Side-chain swaps in a nanobody designed against D-alanyl carrier protein

The target was the D-alanyl carrier protein of Latilactobacillus sakei subsp. sakei.

Target sequence: MDVENTVVEILADLTGNDDIKDDMDMDLFETGTLDSMATVQLLLELQGQLDIDVPVSEFDRNEWATPNKIIAKAKELQ

Starting nanobody, numbered sequentially along the chain: QVQLVESGGGLVQAGGSLRLSCAASGYTFSIELMGWFRQAPGKEREGVAAMISENDEPLYADSVKGRFTISRDKGKNTVYLQMDSLKPEDTATYYCAAIVRLYSHRSKSQWGQGTQVTVSS

All structures, and the effect of every swap, were inferred from computational predictions rather than measured.

The first trial, Arg101→Lys + Arg106→Ser in the binder's CDR3 loop, left predicted affinity about the same. Arg101 had rested against target Pro55, and Arg106 had formed a salt bridge with target Asp51. The lysine found no lasting partner and the serine only grazed target Asp53, which suggested that the old contacts were dispensable in this setting. The starting design was retained.

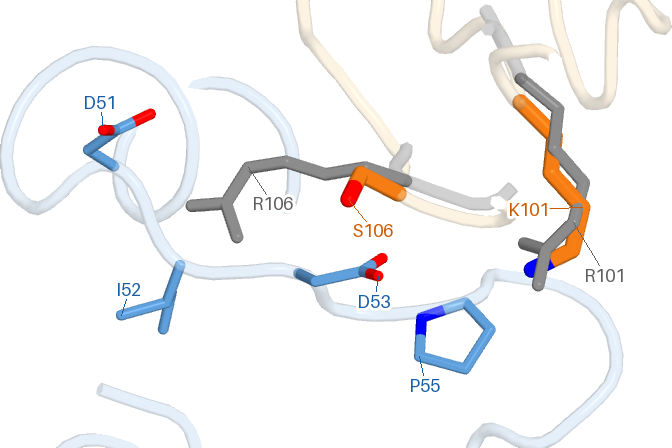
Arg101→Lys + Arg106→Ser, with old side chains in gray, new ones in orange, and target Asp51, Ile52, Asp53 and Pro55 in blue. The close-ups each come from a single predicted structure, whose polar contacts are dashed; the discussion ignores those that don't recur across predictions.

Leu33→Tyr + Ala97→Arg was predicted to destabilize the complex. Binder Leu33, in CDR1, had lain against target Val40, and Ala97, in CDR3, against target Leu44. The variant could not be placed reliably, so its contacts were unknown, although added bulk or charge may have suited these nonpolar sites poorly.

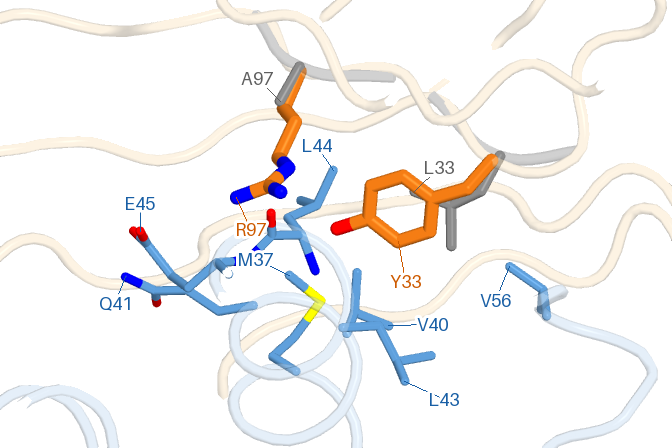
Leu33→Tyr + Ala97→Arg laid onto the earlier design's pose, near target Val40, Leu44 and Val56.

With Arg101→Gln + Ser109→Leu, both in CDR3, predicted affinity decreased. Binder Arg101 had touched target Pro55, while Ser109 had hydrogen-bonded to the target backbone at Leu44 and Gly48. No dependable pose emerged. Leucine lacks the hydroxyl needed for those bonds, but its effect could not be separated from that of the glutamine.

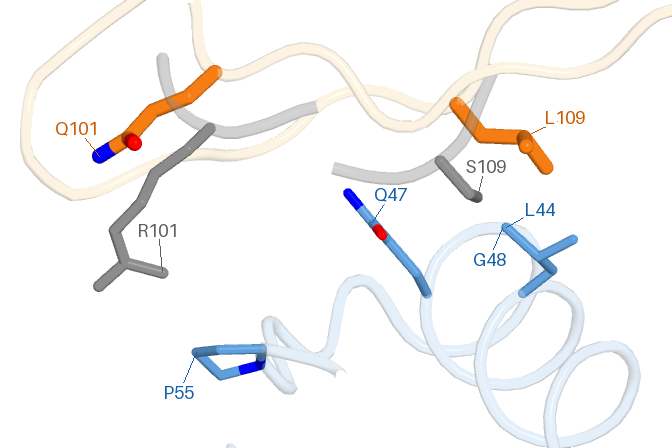
Arg101→Gln + Ser109→Leu with target Leu44, Gln47, Gly48 and Pro55.

The CDR3 pair Ile99→Gln + Ser107→Arg made little difference to predicted affinity and was not kept. Binder Ile99 had packed against target Leu44, Gln47 and Val56, whereas glutamine hydrogen-bonded to target Gln47 and the backbone of Val54 and Val56. The arginine added a salt bridge to target Asp53. Packing by binder Glu32, Ala97 and Arg101 was lost, so polar gains may have balanced nonpolar losses.

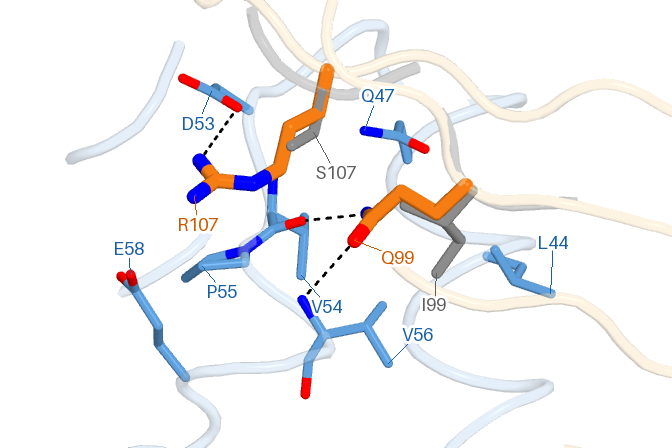
Ile99→Gln + Ser107→Arg with target Leu44, Gln47, Asp53, Val54 and Val56.

Leu33→Lys + Ala97→Ser decreased predicted affinity sharply. The original side chains had met target Val40 and Leu44, and the variant's position on the target was uncertain. A charge and a hydroxyl were plausibly poor partners for this hydrophobic surface, since burying polar groups costs them their interactions with water.

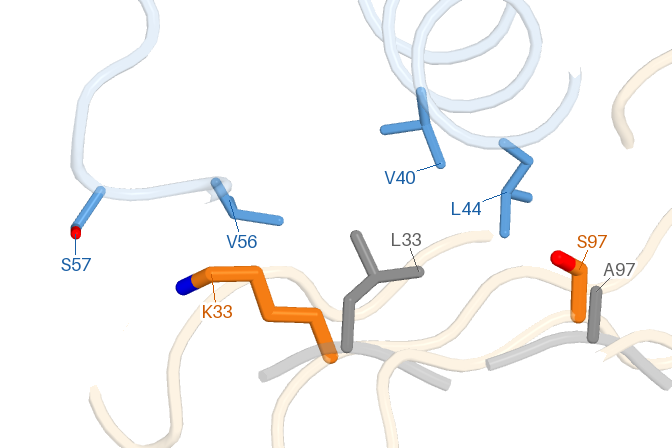
Leu33→Lys + Ala97→Ser superimposed on the earlier design's pose, near target Val40, Leu44 and Val56.

Leu33→Ile + Lys108→Leu was predicted to stabilize the complex and became the best design so far. Binder Ile33 kept the contact with target Val40 and also reached Val56, while CDR3 position 108 only brushed target Gln47 before and after. Elsewhere, binder Ile99 gained packing against target Leu43, and binder Ser107 gained hydrogen bonds to target Asp53 and the Val54 backbone. The contacts pointed toward isoleucine's shape, although neither swap was tested alone.

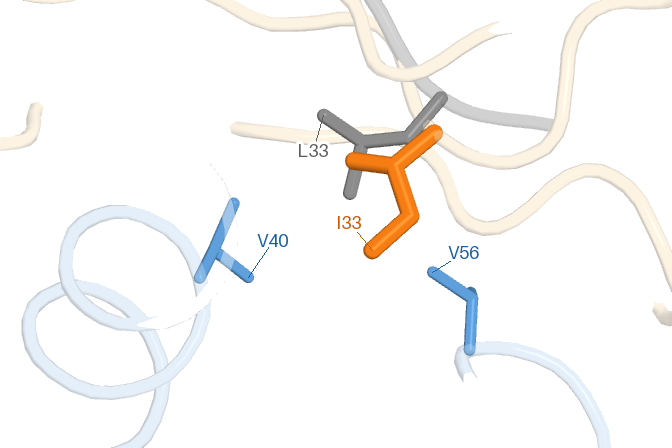
Leu33→Ile with target Val40 and Val56.

On this new background, Ile99→Leu decreased predicted affinity. The isoleucine had fitted among target Leu43, Leu44, Val54 and Val56, of which leucine retained only Leu44. Binder Ala97 also lost its packing, and Ser107 its bond to the backbone of target Val54. Because the two side chains are isomers, the position of the branch seemed to matter beyond hydrophobicity alone.

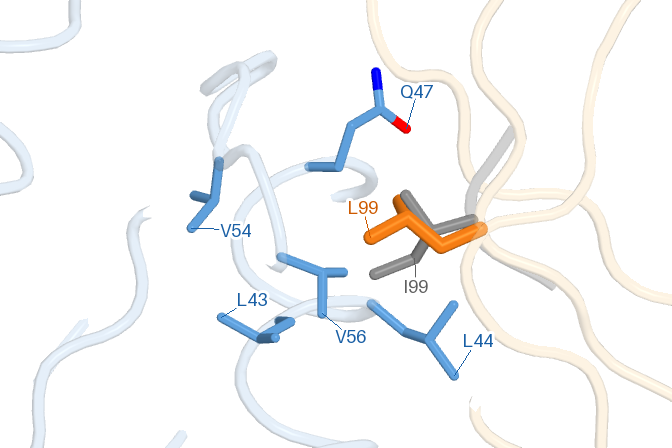
Ile99→Leu with target Leu43, Leu44, Val54 and Val56.

The next trial, Leu108→Ile + Ser109→Gly, was predicted to destabilize the complex. Binder position 108 stayed at the margin of target Gln47. Ser109 had packed against target Leu44 and Gln47 and hydrogen-bonded to both, whereas glycine scarcely reached either, and binder Ser107 lost hydrogen bonds too. Removing the hydroxyl and loosening the backbone offered the likelier explanation.

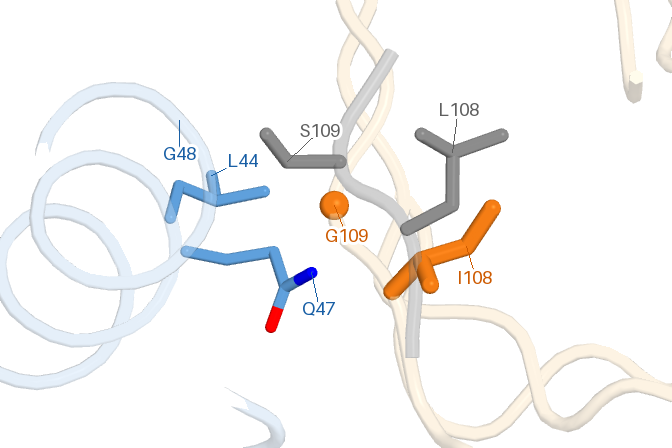
Leu108→Ile + Ser109→Gly with target Leu44, Gln47 and Gly48.

Ser107→Gln increased predicted affinity and was carried forward. The serine had hydrogen-bonded to target Gln47, Ile52, Asp53 and Val54. Glutamine preserved the bonds to Gln47 and the Val54 backbone, and now packed against Gln47 and Asp53. Its longer side chain apparently covered enough surface to outweigh the lost bonds, even though binder Ser109 also let go of target Leu44.

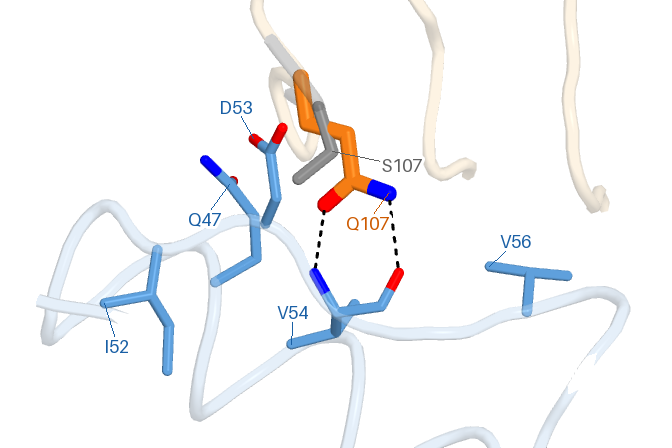
Ser107→Gln with target Gln47, Ile52, Asp53 and Val54.

In CDR2, Glu54→Asn + Leu59→Ser was predicted to destabilize the complex greatly. Binder Glu54 had hydrogen-bonded to target Ser57, and asparagine bonded instead to the target backbone at Val56 and Ser57. Binder Leu59 had skimmed target Ser36, Met37 and Val40, while serine settled against Ser36. Despite some new packing elsewhere, binder Phe37 lost target Met37 and binder Ile99 lost target Val56, hinting at an unfavorable shift across the hydrophobic face.

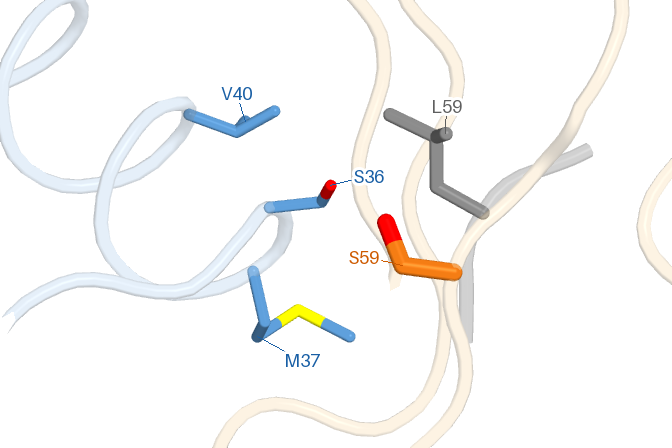
Leu59→Ser with target Ser36, Met37 and Val40.

After Leu59→Phe + Arg101→Thr, predicted affinity decreased steeply. Phenylalanine packed more closely against target Ser36 and Met37 than leucine had. In the best design so far, however, binder Arg101 formed a salt bridge with target Asp53, and threonine made no stable contact. Losing that charge pair may have been costly, though the aromatic ring could also have contributed.

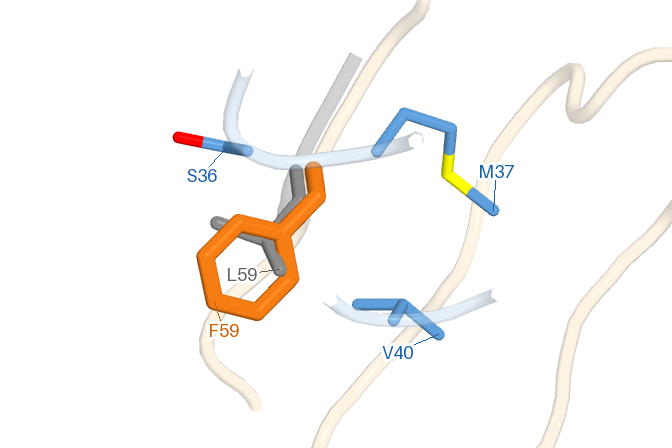
Leu59→Phe with target Ser36, Met37 and Val40.

The single swap Ile33→Val produced a large decrease in predicted affinity. Shorter by one carbon, valine still touched target Val40 but no longer reached Val56. Binder Arg101 also lost its salt bridge to target Asp53, and binder Gln107 its packing against target Gln47. Spanning both target valines thus appeared to help seat CDR3 as well.

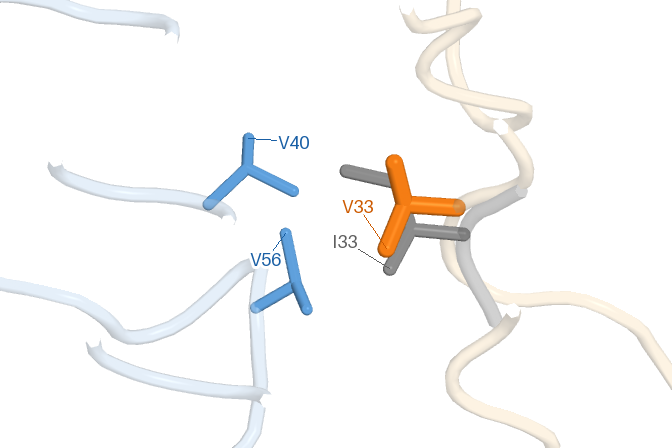
Ile33→Val with target Val40 and Val56.

Ser104→Asn + His105→Gly, in CDR3, was predicted to stabilize the complex, and both swaps entered the best design so far. Binder position 104 had no persistent target contact in either form, and glycine gave up the histidine's faint touch on target Asp53. The contacts did not explain the gain; an easier turn in the loop was one possibility.

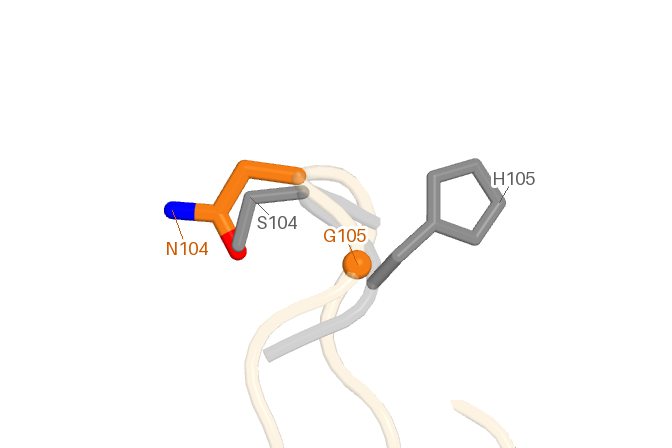
Ser104→Asn + His105→Gly, with no target residue near enough to be drawn.

Leu59→Gln + Leu108→Gln decreased predicted affinity. Binder Gln59 replaced leucine's loose contacts with packing and a hydrogen bond to target Ser36, while position 108 remained peripheral. Meanwhile, binder Glu54 lost its bond to target Ser57, and binder Ile99 its contact with target Val56. These losses may have outweighed the local gain.

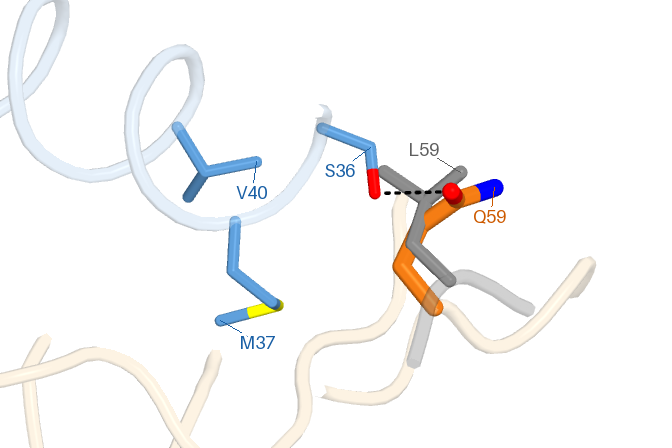
Leu59→Gln with target Ser36, Met37 and Val40.

The CDR3 swaps Ala98→Val + Arg101→Thr were predicted to destabilize the complex severely. Binder position 98 hardly met target Leu44 with either side chain, while threonine again removed the salt bridge to target Asp53. Binder Glu54 and Ile99 also lost their respective holds on target Ser57 and Val56. New contacts, including a salt bridge from binder Arg106 to target Asp51, evidently did not compensate.

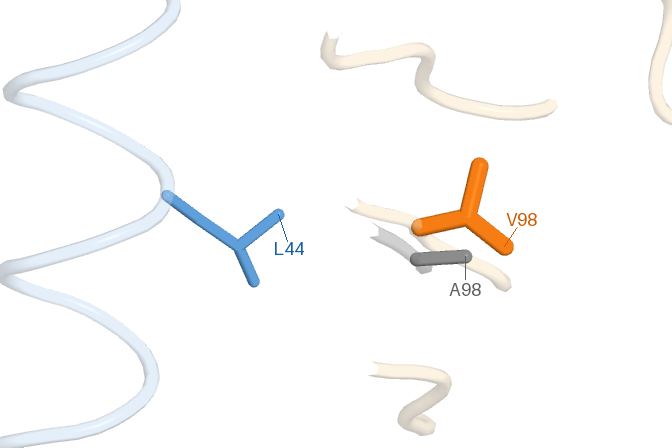
Ala98→Val with target Leu44.

With Arg101→Tyr + Ser109→Tyr, predicted affinity decreased greatly. Binder Arg101 had paired with target Asp53, and Ser109 had hydrogen-bonded to target Gln47 and the Gly48 backbone. No trustworthy arrangement was obtained for the variant, so loss of the charge and crowding at the serine's site remained conjectures.

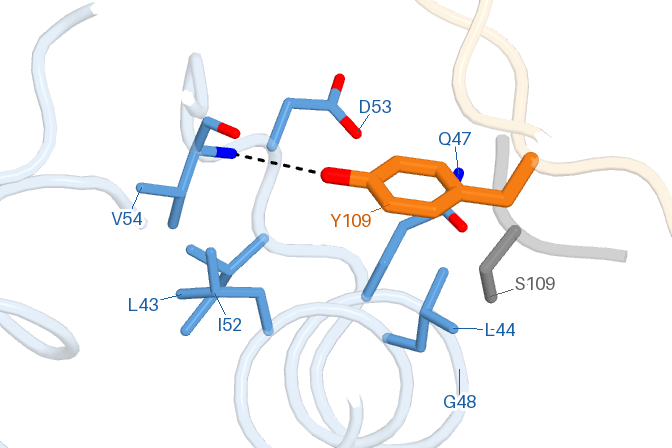
Ser109→Tyr with target Leu44, Gln47, Gly48 and neighboring residues.

Ile33→Glu + Gln107→Tyr was predicted to destabilize the complex strongly. Binder Ile33 had bridged target Val40 and Val56, and Gln107 had lain along target Gln47 and Asp53 while bonding to the Val54 backbone. The new pose was too uncertain to read, but a carboxylate beside the valines or a rigid ring in place of glutamine could each have been unfavorable.

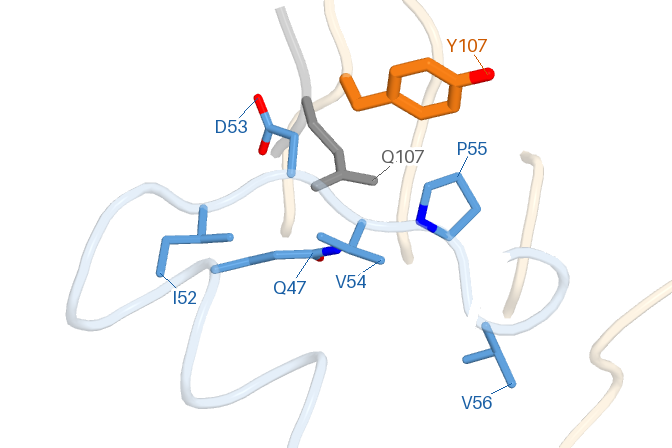
Gln107→Tyr with target Gln47, Asp53, Val54 and neighboring residues.

Leu108→Val left predicted affinity essentially unchanged and was not adopted. Both side chains made only glancing contact with target Gln47, consistent with a binder position that contributed little directly to the interface.

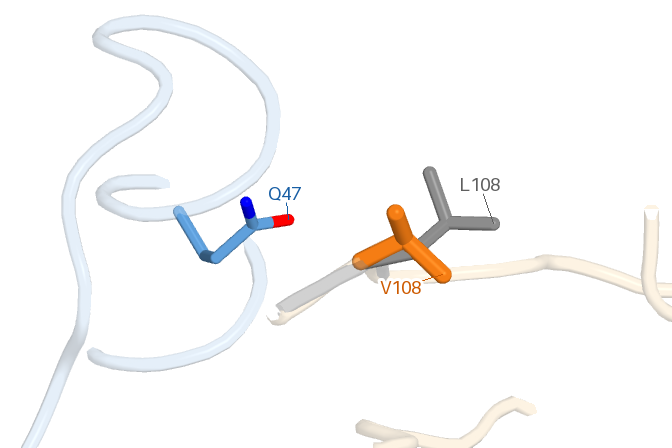
Leu108→Val with target Gln47.

The best design overall carried Leu33→Ile + Ser104→Asn + His105→Gly + Ser107→Gln + Lys108→Leu. Its predicted affinity was far higher than that of the starting nanobody, and its interface was modelled with moderate confidence.

Final sequence: QVQLVESGGGLVQAGGSLRLSCAASGYTFSIEIMGWFRQAPGKEREGVAAMISENDEPLYADSVKGRFTISRDKGKNTVYLQMDSLKPEDTATYYCAAIVRLYNGRQLSQWGQGTQVTVSS

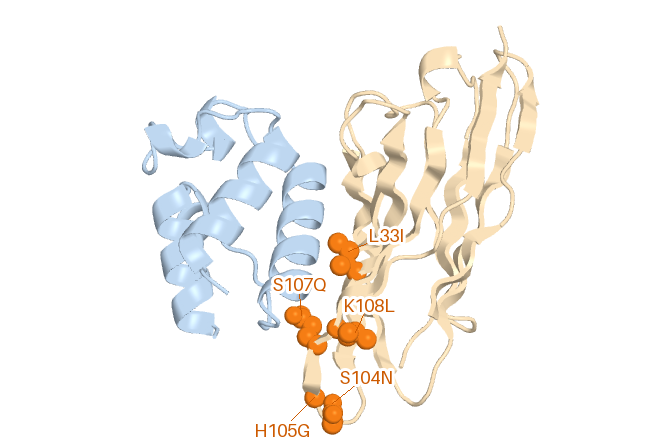
The whole final complex, with the target in pale blue, the binder in pale orange and the side chains that differ from the start as orange spheres.

Taken together, the predictions favored a binder that closely fitted the target's hydrophobic face of Met37, Val40, Leu43, Leu44 and Val56. Binder Ile33 and Ile99 were central, supported by Phe37, Ala50, Ala97 and Trp111. Shape mattered, since even valine at 33 or leucine at 99 decreased predicted affinity. Glutamine at 99 was tolerated in the one trial that paired it with Arg107, where it found hydrogen-bond partners.

Around this face, the predictions favored polar binder side chains with specific partners: Gln107 along target Gln47, Asp53 and the Val54 backbone, a small Ser109 bonded to target Gln47 and Gly48, and Glu54 bonded to target Ser57. Binder Arg101 seemed important once it paired with target Asp53, whereas the salt bridge from Arg106 to target Asp51 appeared expendable, and position 108 accepted valine as readily as leucine. The binder's Asn104 and Gly105 were favored as a pair without steady target contact.

The predictions disfavored designs with charged or aromatic residues at binder position 33, polar residues at 97, or replacements of Leu59 or Ser109, although all of these were tested alongside a second swap. They also argued against adding a contact at the rim when it came at the expense of packing against target Val56.